# Binding a strand edge on a Brachyspira cyclophilin-like domain

One tyrosine in this site serves the binder in two ways: it offers a hydrogen bond to the backbone of a strand, and a ring for side chains to rest against. It belongs to our target, a cyclophilin-like domain-containing protein from Brachyspira, which we approach with a 65-residue minibinder. All structures and outcomes here are computed rather than measured.

Target sequence: MKKISIIMFFIFFSLCNAQENTKIKITVNNQVLEGVIYDTELSKEIMNIFPITVSMVGYGSREYYGSIEYRPKNITKGQLNFQNGDITYCARNNSLAIFYSQSSNPNLTMEVIPIGKVTSDLSIFHDLYNNGERIADITFSLY

Starting binder: MEVKELRAIIHDTLVEMYPGSDVYMDLFKDEDGDNILKAFITKPVDGEITEKQLIFNLTKILEAL

Predicted structure:
Amino acid sequence: MKKISIIMFFIFFSLCNAQENTKIKITVNNQVLEGVIYDTELSKEIMNIFPITVSMVGYGSREYYGSIEYRPKNITKGQLNFQNGDITYCARNNSLAIFYSQSSNPNLTMEVIPIGKVTSDLSIFHDLYNNGERIADITFSLY
Amino acid sequence: MEVKELRAIIHDTLVEMYPGSDVYMDLFKDEDGDNILKAFITKPVDGEITEKQLIFNLTKILEAL
């Protein structure tokens, strides 16, 4: 009885902490990428404004970023690092970013909050930046 | 010239003017509907991040061109 109750508690705790990511599309220059949005309050708040097209600038051989018009309310503590594929929100400049490369300078000077991830190949971002495509219109949408 | 193209030009210019710093920008509309660009120029100094801000009214700049 006590062992079963403890096991059921840990199963229940794990179920309550499970994240259910939402599959999304990310469109860049008519190429459709796959991604996910995390099951956090901030991430869901931002996903609620999809579909959106964000006019982004390529920066630092690491990211494309651009500000959005909606200002989210569910702001949490961010981080000064990223992983390739991260989709992030930065509260300081009210922007979304896609990080595609940990270049020689992987340290950030503004906190970012991961809200999702590009799950398909990232080479389009490398190609855009290396070809001098300073501006990319990036569309986030549900399936 | 589009607003987003002027944003990119200003971004590149500030990156060149402030070597060793990051340059990030927020593009938004003010109460008059003007496009406002706020630039954040940031760098770490002794374990703390320093910041300078610049503000541009892109709508008025484009009207003057």

The tyrosine is target Y65. The binder's first strand runs past it, with the backbone of V23, M25 and L27 hydrogen-bonding to target Y59, Y65, N93 and S67. The first helix covers target S55 and I135, while the second and third strands meet target R92 and T109. Each mutant is made from the best design so far, called the incumbent.

## The first strand and the helix beside it

Relative to the incumbent, M25F is predicted to bind far worse. Binder M25 hydrogen-bonds through its backbone to target Y65 and N93, and with phenylalanine there the binder has no reliable placement. Phenylalanine has the same backbone groups, so the trouble may be a rigid ring that does not fit where flexible methionine does.

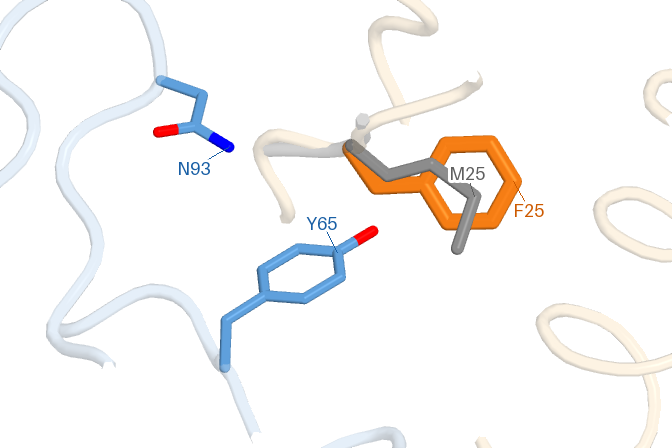
M25F near target Y65 and N93, with the old side chain gray, the new one orange and target residues blue. Each close-up shows one of several predicted models, with close polar atoms joined by dashes; the text goes by what most predictions agree on, which may be fewer bonds.

The mutant R7Y+A8D+L27R is classed as strongly reducing predicted affinity. In the incumbent's helix, R7 hydrogen-bonds to target S55 and A8 rests on target I135, while L27 makes the strand's backbone bond to target S67. No convincing complex emerges. A charged aspartate against isoleucine is a plausible cost, but any of the replacements could be responsible.

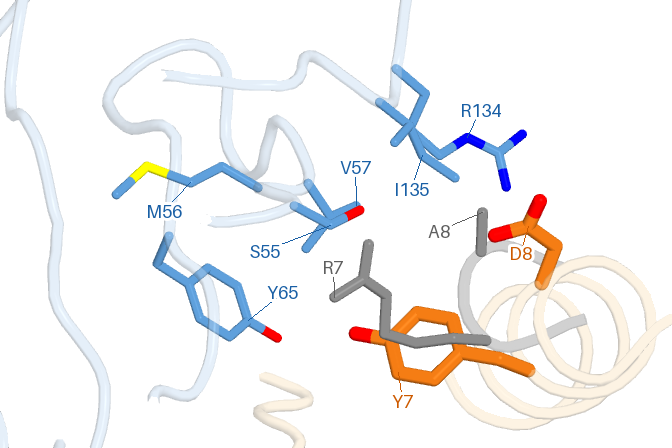
R7Y+A8D with target S55, V57, R134 and I135 among the surrounding residues.

One would expect V15T+V23L to bind much more weakly than the incumbent. Both positions adjoin target Y59, which V15 grazes from the helix and V23 engages through its backbone. The mutant's position is uncertain, and these contacts do not explain why such modest changes cost so much.

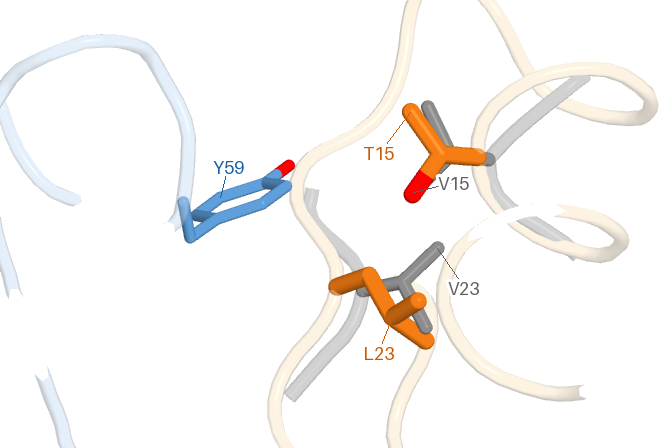
V15T+V23L beside target Y59.

Against the target, R7I+Y24F+E51M is predicted to perform far worse than the incumbent. Each replacement removes a polar group: binder R7 bonds to target S55, Y24 to target R62 and E63, and E51, on the third strand, forms a salt bridge with target R92. The nonpolar substitutes cannot make those side-chain bonds, which may be why no dependable arrangement appears.

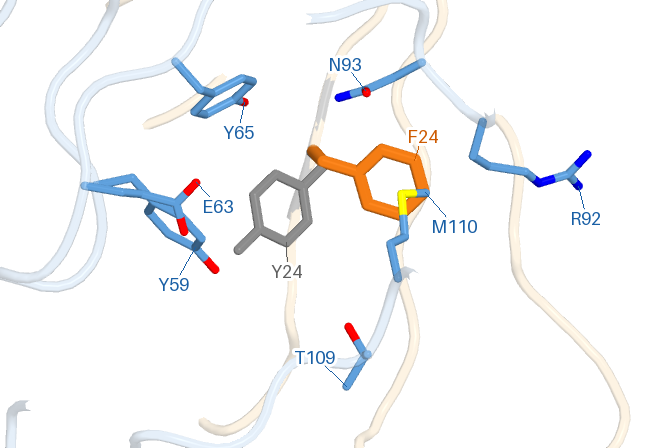
Y24F laid onto the earlier design's pose, near target Y59, E63, Y65 and M110.

The predicted effect of M25Y+E51F on binding is strongly negative. A ring again replaces binder M25, the charge that pairs with target R92 disappears, and the binder cannot be placed with confidence. The result agrees with M25F, although E51F may add a cost of its own.

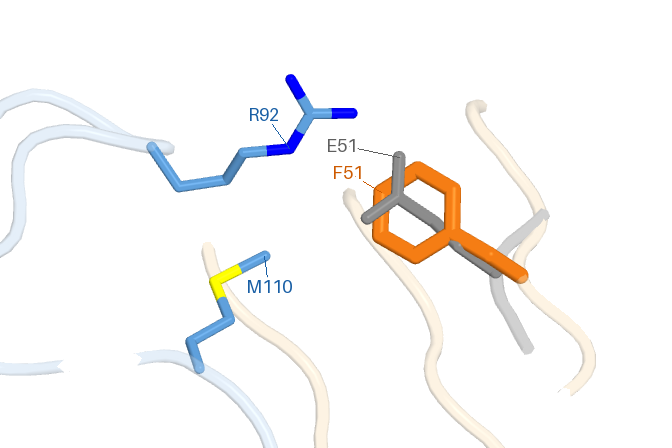
E51F laid onto the earlier design's pose, beside target R92 and M110.

## Polar contacts around the target's arginines

Relative to the incumbent, K29P+E51H+Q53M is expected to bind worse. Binder K29 and Q53 only brush target E69 and R92, respectively, whereas E51 holds the salt bridge to R92. The mutant is modelled on another surface, with H51 against target N21 and V36, and M53 against target Q19 and Y38. New contacts at a different site need not make up for those left behind.

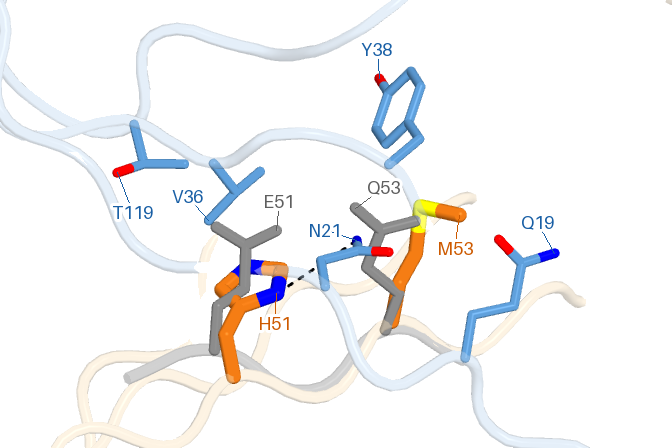
E51H+Q53M near target Q19, N21, V36 and Y38, with the old binder laid onto the new pose.

R7H+H11K+D22N is classed as affinity-reducing in the prediction. In the incumbent, R7 bonds to target S55, H11 lies against target Y59 and Y65, and D22 pairs with target R62 while bonding to Y59 and T109. The binder shifts, and none of the new residues keeps a lasting contact. Since helix and strand change together, we cannot assign the loss to either.

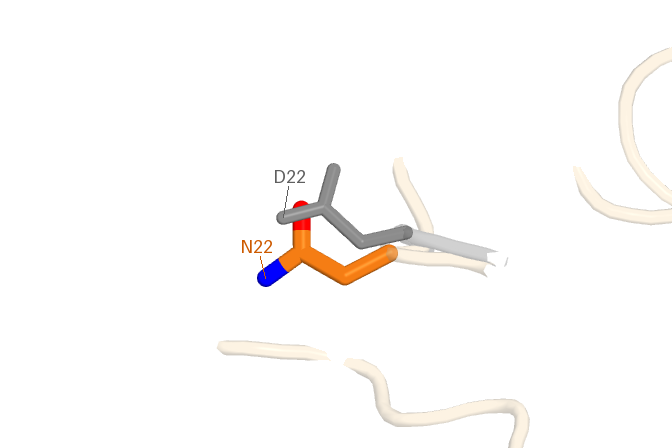
D22N with the old binder laid onto the new pose and no target residue close enough to draw.

One would expect K4R+Y24F to bind far more weakly than the incumbent. Binder R4 preserves the lysine's contacts with target I135 and D137. F24 still lies against target Y59, Y65 and M110, but lacks the hydroxyl for bonding to R62 and E63. Those missing bonds are the likeliest cause, though Y24F is not tested alone, and added packing of binder D22 against target Y59 does not compensate.

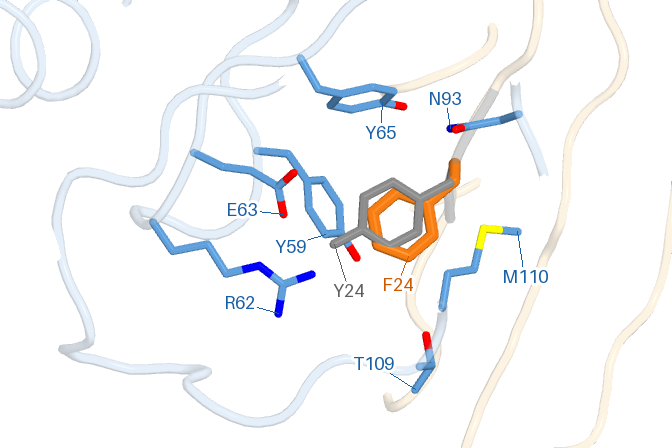
Y24F among target Y59, R62, E63, Y65 and M110.

Against the target, R7H+D26N is expected to perform much worse than the incumbent. Binder D26, on the first strand, forms a salt bridge with target R71 and touches N93. Asparagine keeps its shape but drops the charge, while histidine has less reach than arginine toward target S55. Either change could account for the lack of a well-defined complex.

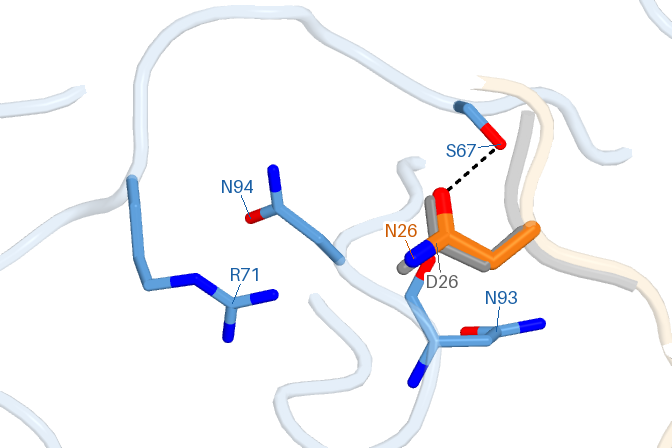
D26N with target S67, R71, N93 and N94.

## Side chains against Y59, Y65 and N93 of the target

The computed effect of Y24A+D26Y on binding is strongly negative. Alanine removes the ring that fills the space by target Y59, Y65 and M110, and tyrosine puts a large neutral group where an acid faces target R71. Packing and charge pairing are both at risk, and the binder finds no clear position.

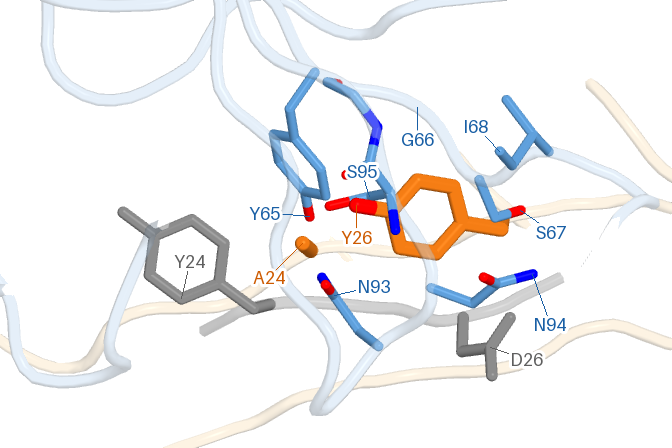
Y24A+D26Y laid onto the earlier design's pose, near target Y65, S67, N93 and N94.

Relative to the incumbent, H11D+I49L is predicted to bind far worse. Binder H11 sets its ring against target Y59 and Y65 and hydrogen-bonds to the latter, while I49, on the third strand, touches target L80 and T109. The mutant gives no trustworthy complex. A short, charged aspartate seems a poor match for the tyrosines, although the altered branching at position 49 may also matter.

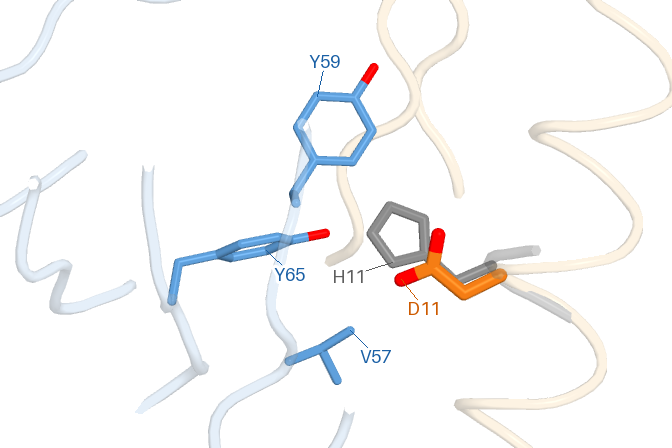
H11D beside target V57, Y59 and Y65.

F40W falls in the class of mutants that sharply reduce predicted affinity. From the second strand, binder F40 fits against target R92, N93 and M110. With tryptophan the placement becomes unreliable, which suggests that this space suits a single ring better than a fused pair.

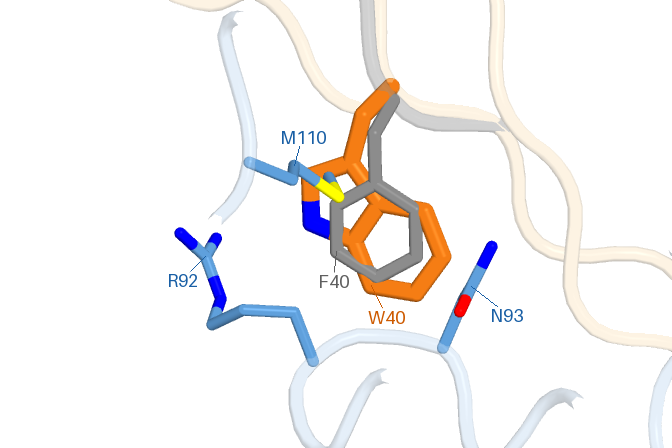
F40W with target R92, N93 and M110.

One would expect D26E to bind more tightly than the incumbent. Binder E26 makes the same salt bridge to target R71 and the same contact with N93 as aspartate, so the contacts alone do not explain the gain. Perhaps the extra methylene lets the charges meet with less strain. D26E is carried forward as the new incumbent.

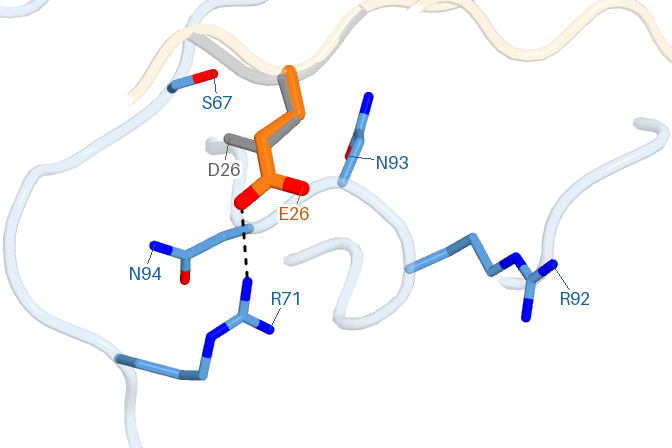
D26E with target S67, R71, R92, N93 and N94.

Against the target, Y24D is predicted to perform far worse than this incumbent. The binder adopts a different pose, in which D24 has no stable partner. Aspartate cannot reproduce the tyrosine's packing and would bring a negative charge near target E63, and both effects may contribute. As a lone replacement, it shows that position 24 matters in its own right.

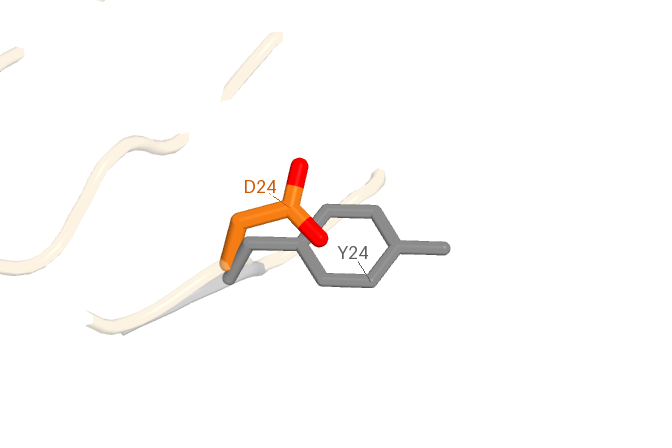
Y24D with the old binder laid onto the new pose and no target residue within drawing distance.

## The helix face and the ends of the first strand

The predicted effect of K4H+V15M+Q53K on binding is strongly negative. Binder H4 stays against target I135 but exchanges the salt bridge with D137 for a hydrogen bond to S55. M15 and D22 gain contact with target Y59, and K53 has no regular partner. Meanwhile binder R7 loses a bond to target S55, A8 leaves I135 and H11 loses its bond to Y65, suggesting a less well-seated helix.

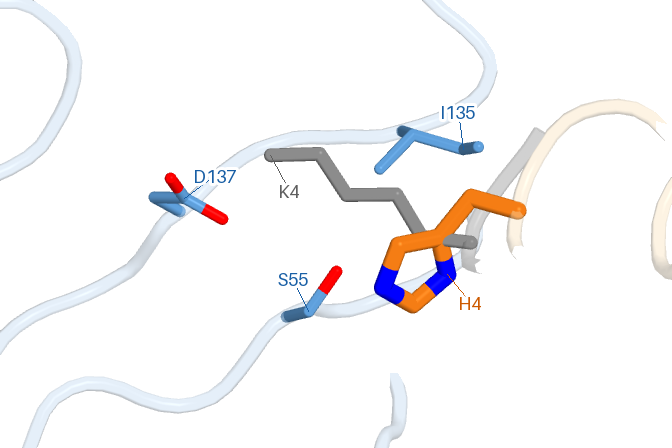
K4H near target S55, I135 and D137.

Relative to the incumbent, A8F+D22E+Y24K is predicted to bind better. Binder F8 extends the alanine's contact with target I135 to R134. E22 keeps its links to target R62 and T109 and also reaches N105 with a hydrogen bond. Elsewhere, binder R7 gains packing against target V57, and T42 against T109.

Binder K24 lies against target Y59, Y65 and M110 and forms a salt bridge with E63, despite the nearby positive charge of R62. Lysine, like tyrosine, has a hydrocarbon body and a polar tip, which may be why it is accommodated. No replacement can take sole credit, and all three pass into the incumbent.

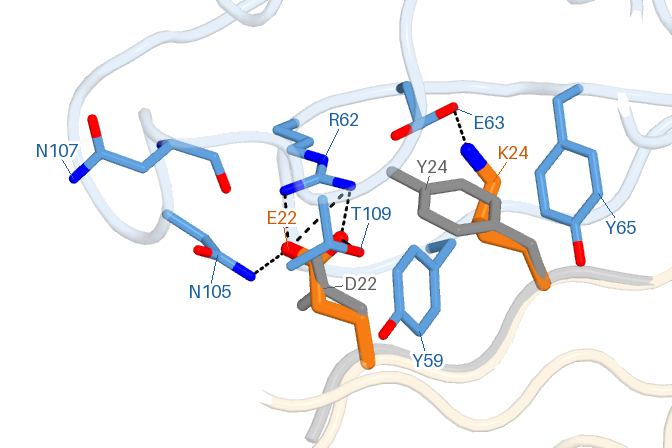
D22E+Y24K with target Y59, R62, E63, Y65, N105 and T109.

D12E+V15Q+N35D is classed as lowering predicted affinity. On the helix, E12 turns a glancing contact with target R134 into a salt bridge, Q15 bonds to and rests against target Y59, and F8 gains contact with target V57. Position 35, on the second strand, has no consistent target contact before or after. The interface looks richer, so its contacts do not explain the decline.

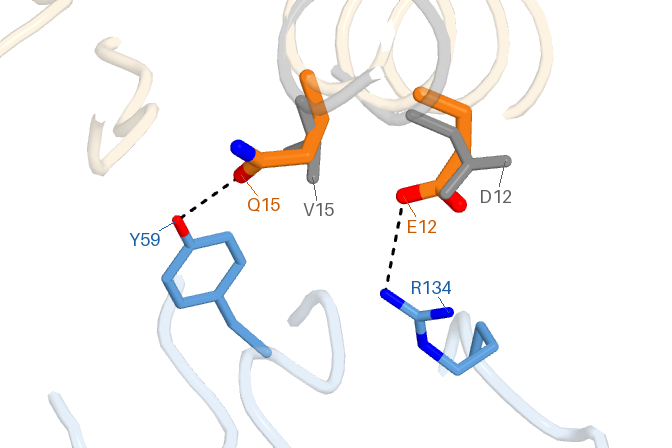
D12E+V15Q with target Y59 and R134.

One would expect E5H+S21M to bind more tightly than the incumbent. Helix residue H5 settles against target I135, which glutamate only skims, and a largely neutral ring plausibly suits that nonpolar side chain better. Loop residue M21, like the serine, hardly reaches target Y59, though it could help indirectly. Binder E22 loses its hydrogen bond to target T109. Both replacements are kept.

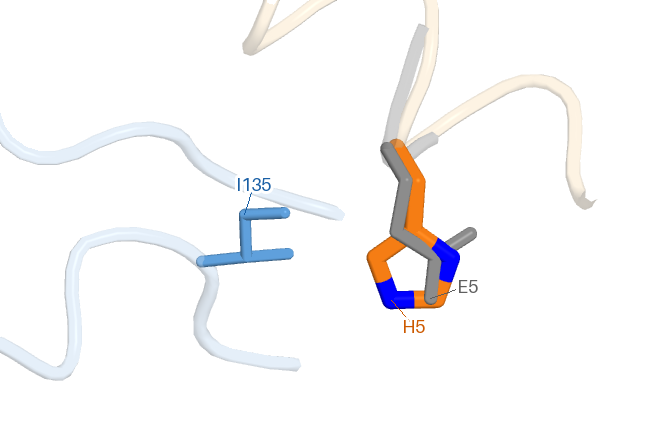
E5H beside target I135.

Against the target, L27H is predicted to perform about on a par with the incumbent. Binder H27 keeps the backbone hydrogen bond to target S67, which may explain the tolerance. Binder R7 loses its packing against target S55 and V57 at no evident net cost. The incumbent retains leucine.

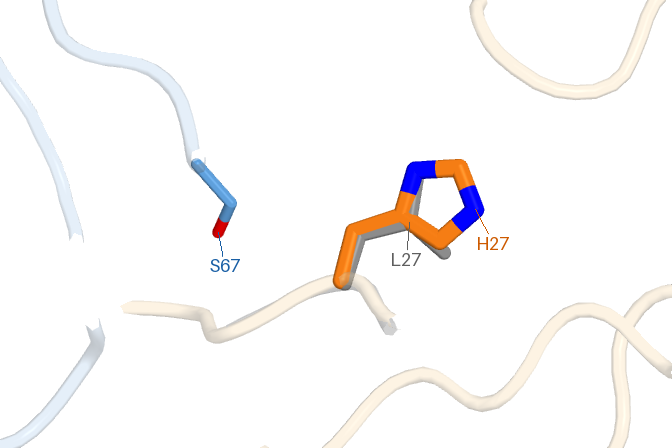
L27H beside target S67.

## The whole interface

The best design overall is E5H+A8F+S21M+D22E+Y24K+D26E. It is predicted to bind far better than the starting binder, and its interface is modelled with confidence.

Final binder: MEVKHLRFIIHDTLVEMYPGMEVKMELFKDEDGDNILKAFITKPVDGEITEKQLIFNLTKILEAL

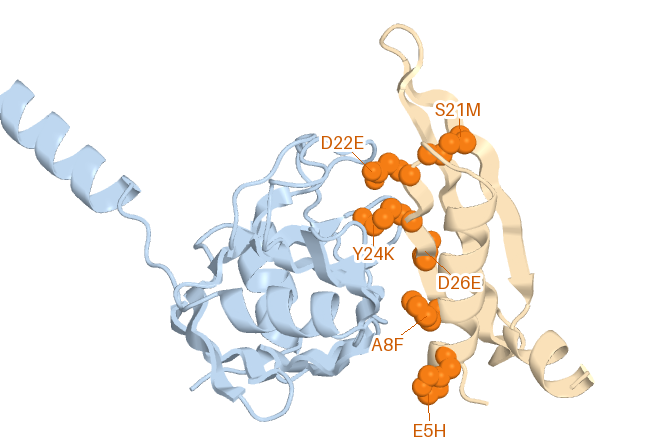
The final complex, with the target pale blue, the binder pale orange and side chains that differ from the start as orange spheres.

The predictions favor a binder strand whose backbone, at positions 23, 25 and 27, bonds to target Y59, Y65, N93 and S67. The neighboring side chains answer the target's charges, with binder E22 facing R62, K24 facing E63 and E26 facing R71. Glutamate at position 26 is the only gain traced to a single replacement. Position 24 appears to need both a body that packs and a tip that can bond to target E63, as tyrosine and lysine provide.

On the helix, the favored design keeps K4 for target D137, R7 for S55 and H11 for the two tyrosines, and sets rings at positions 5 and 8 against target I135. From the other strands, F40 fits against target R92, N93 and M110, E51 pairs with R92, and T42, P44 and I49 gather around T109.

The predictions most clearly disfavor phenylalanine at binder position 25, tryptophan at 40 and aspartate at 24. Mutants that remove the charge at 4, 7, 22, 26 or 51, or replace H11 or V15, also fare worse, although each carries other changes. On the whole, the predictions favor keeping the charge pairs and adjusting their reach, while adding packing around target I135.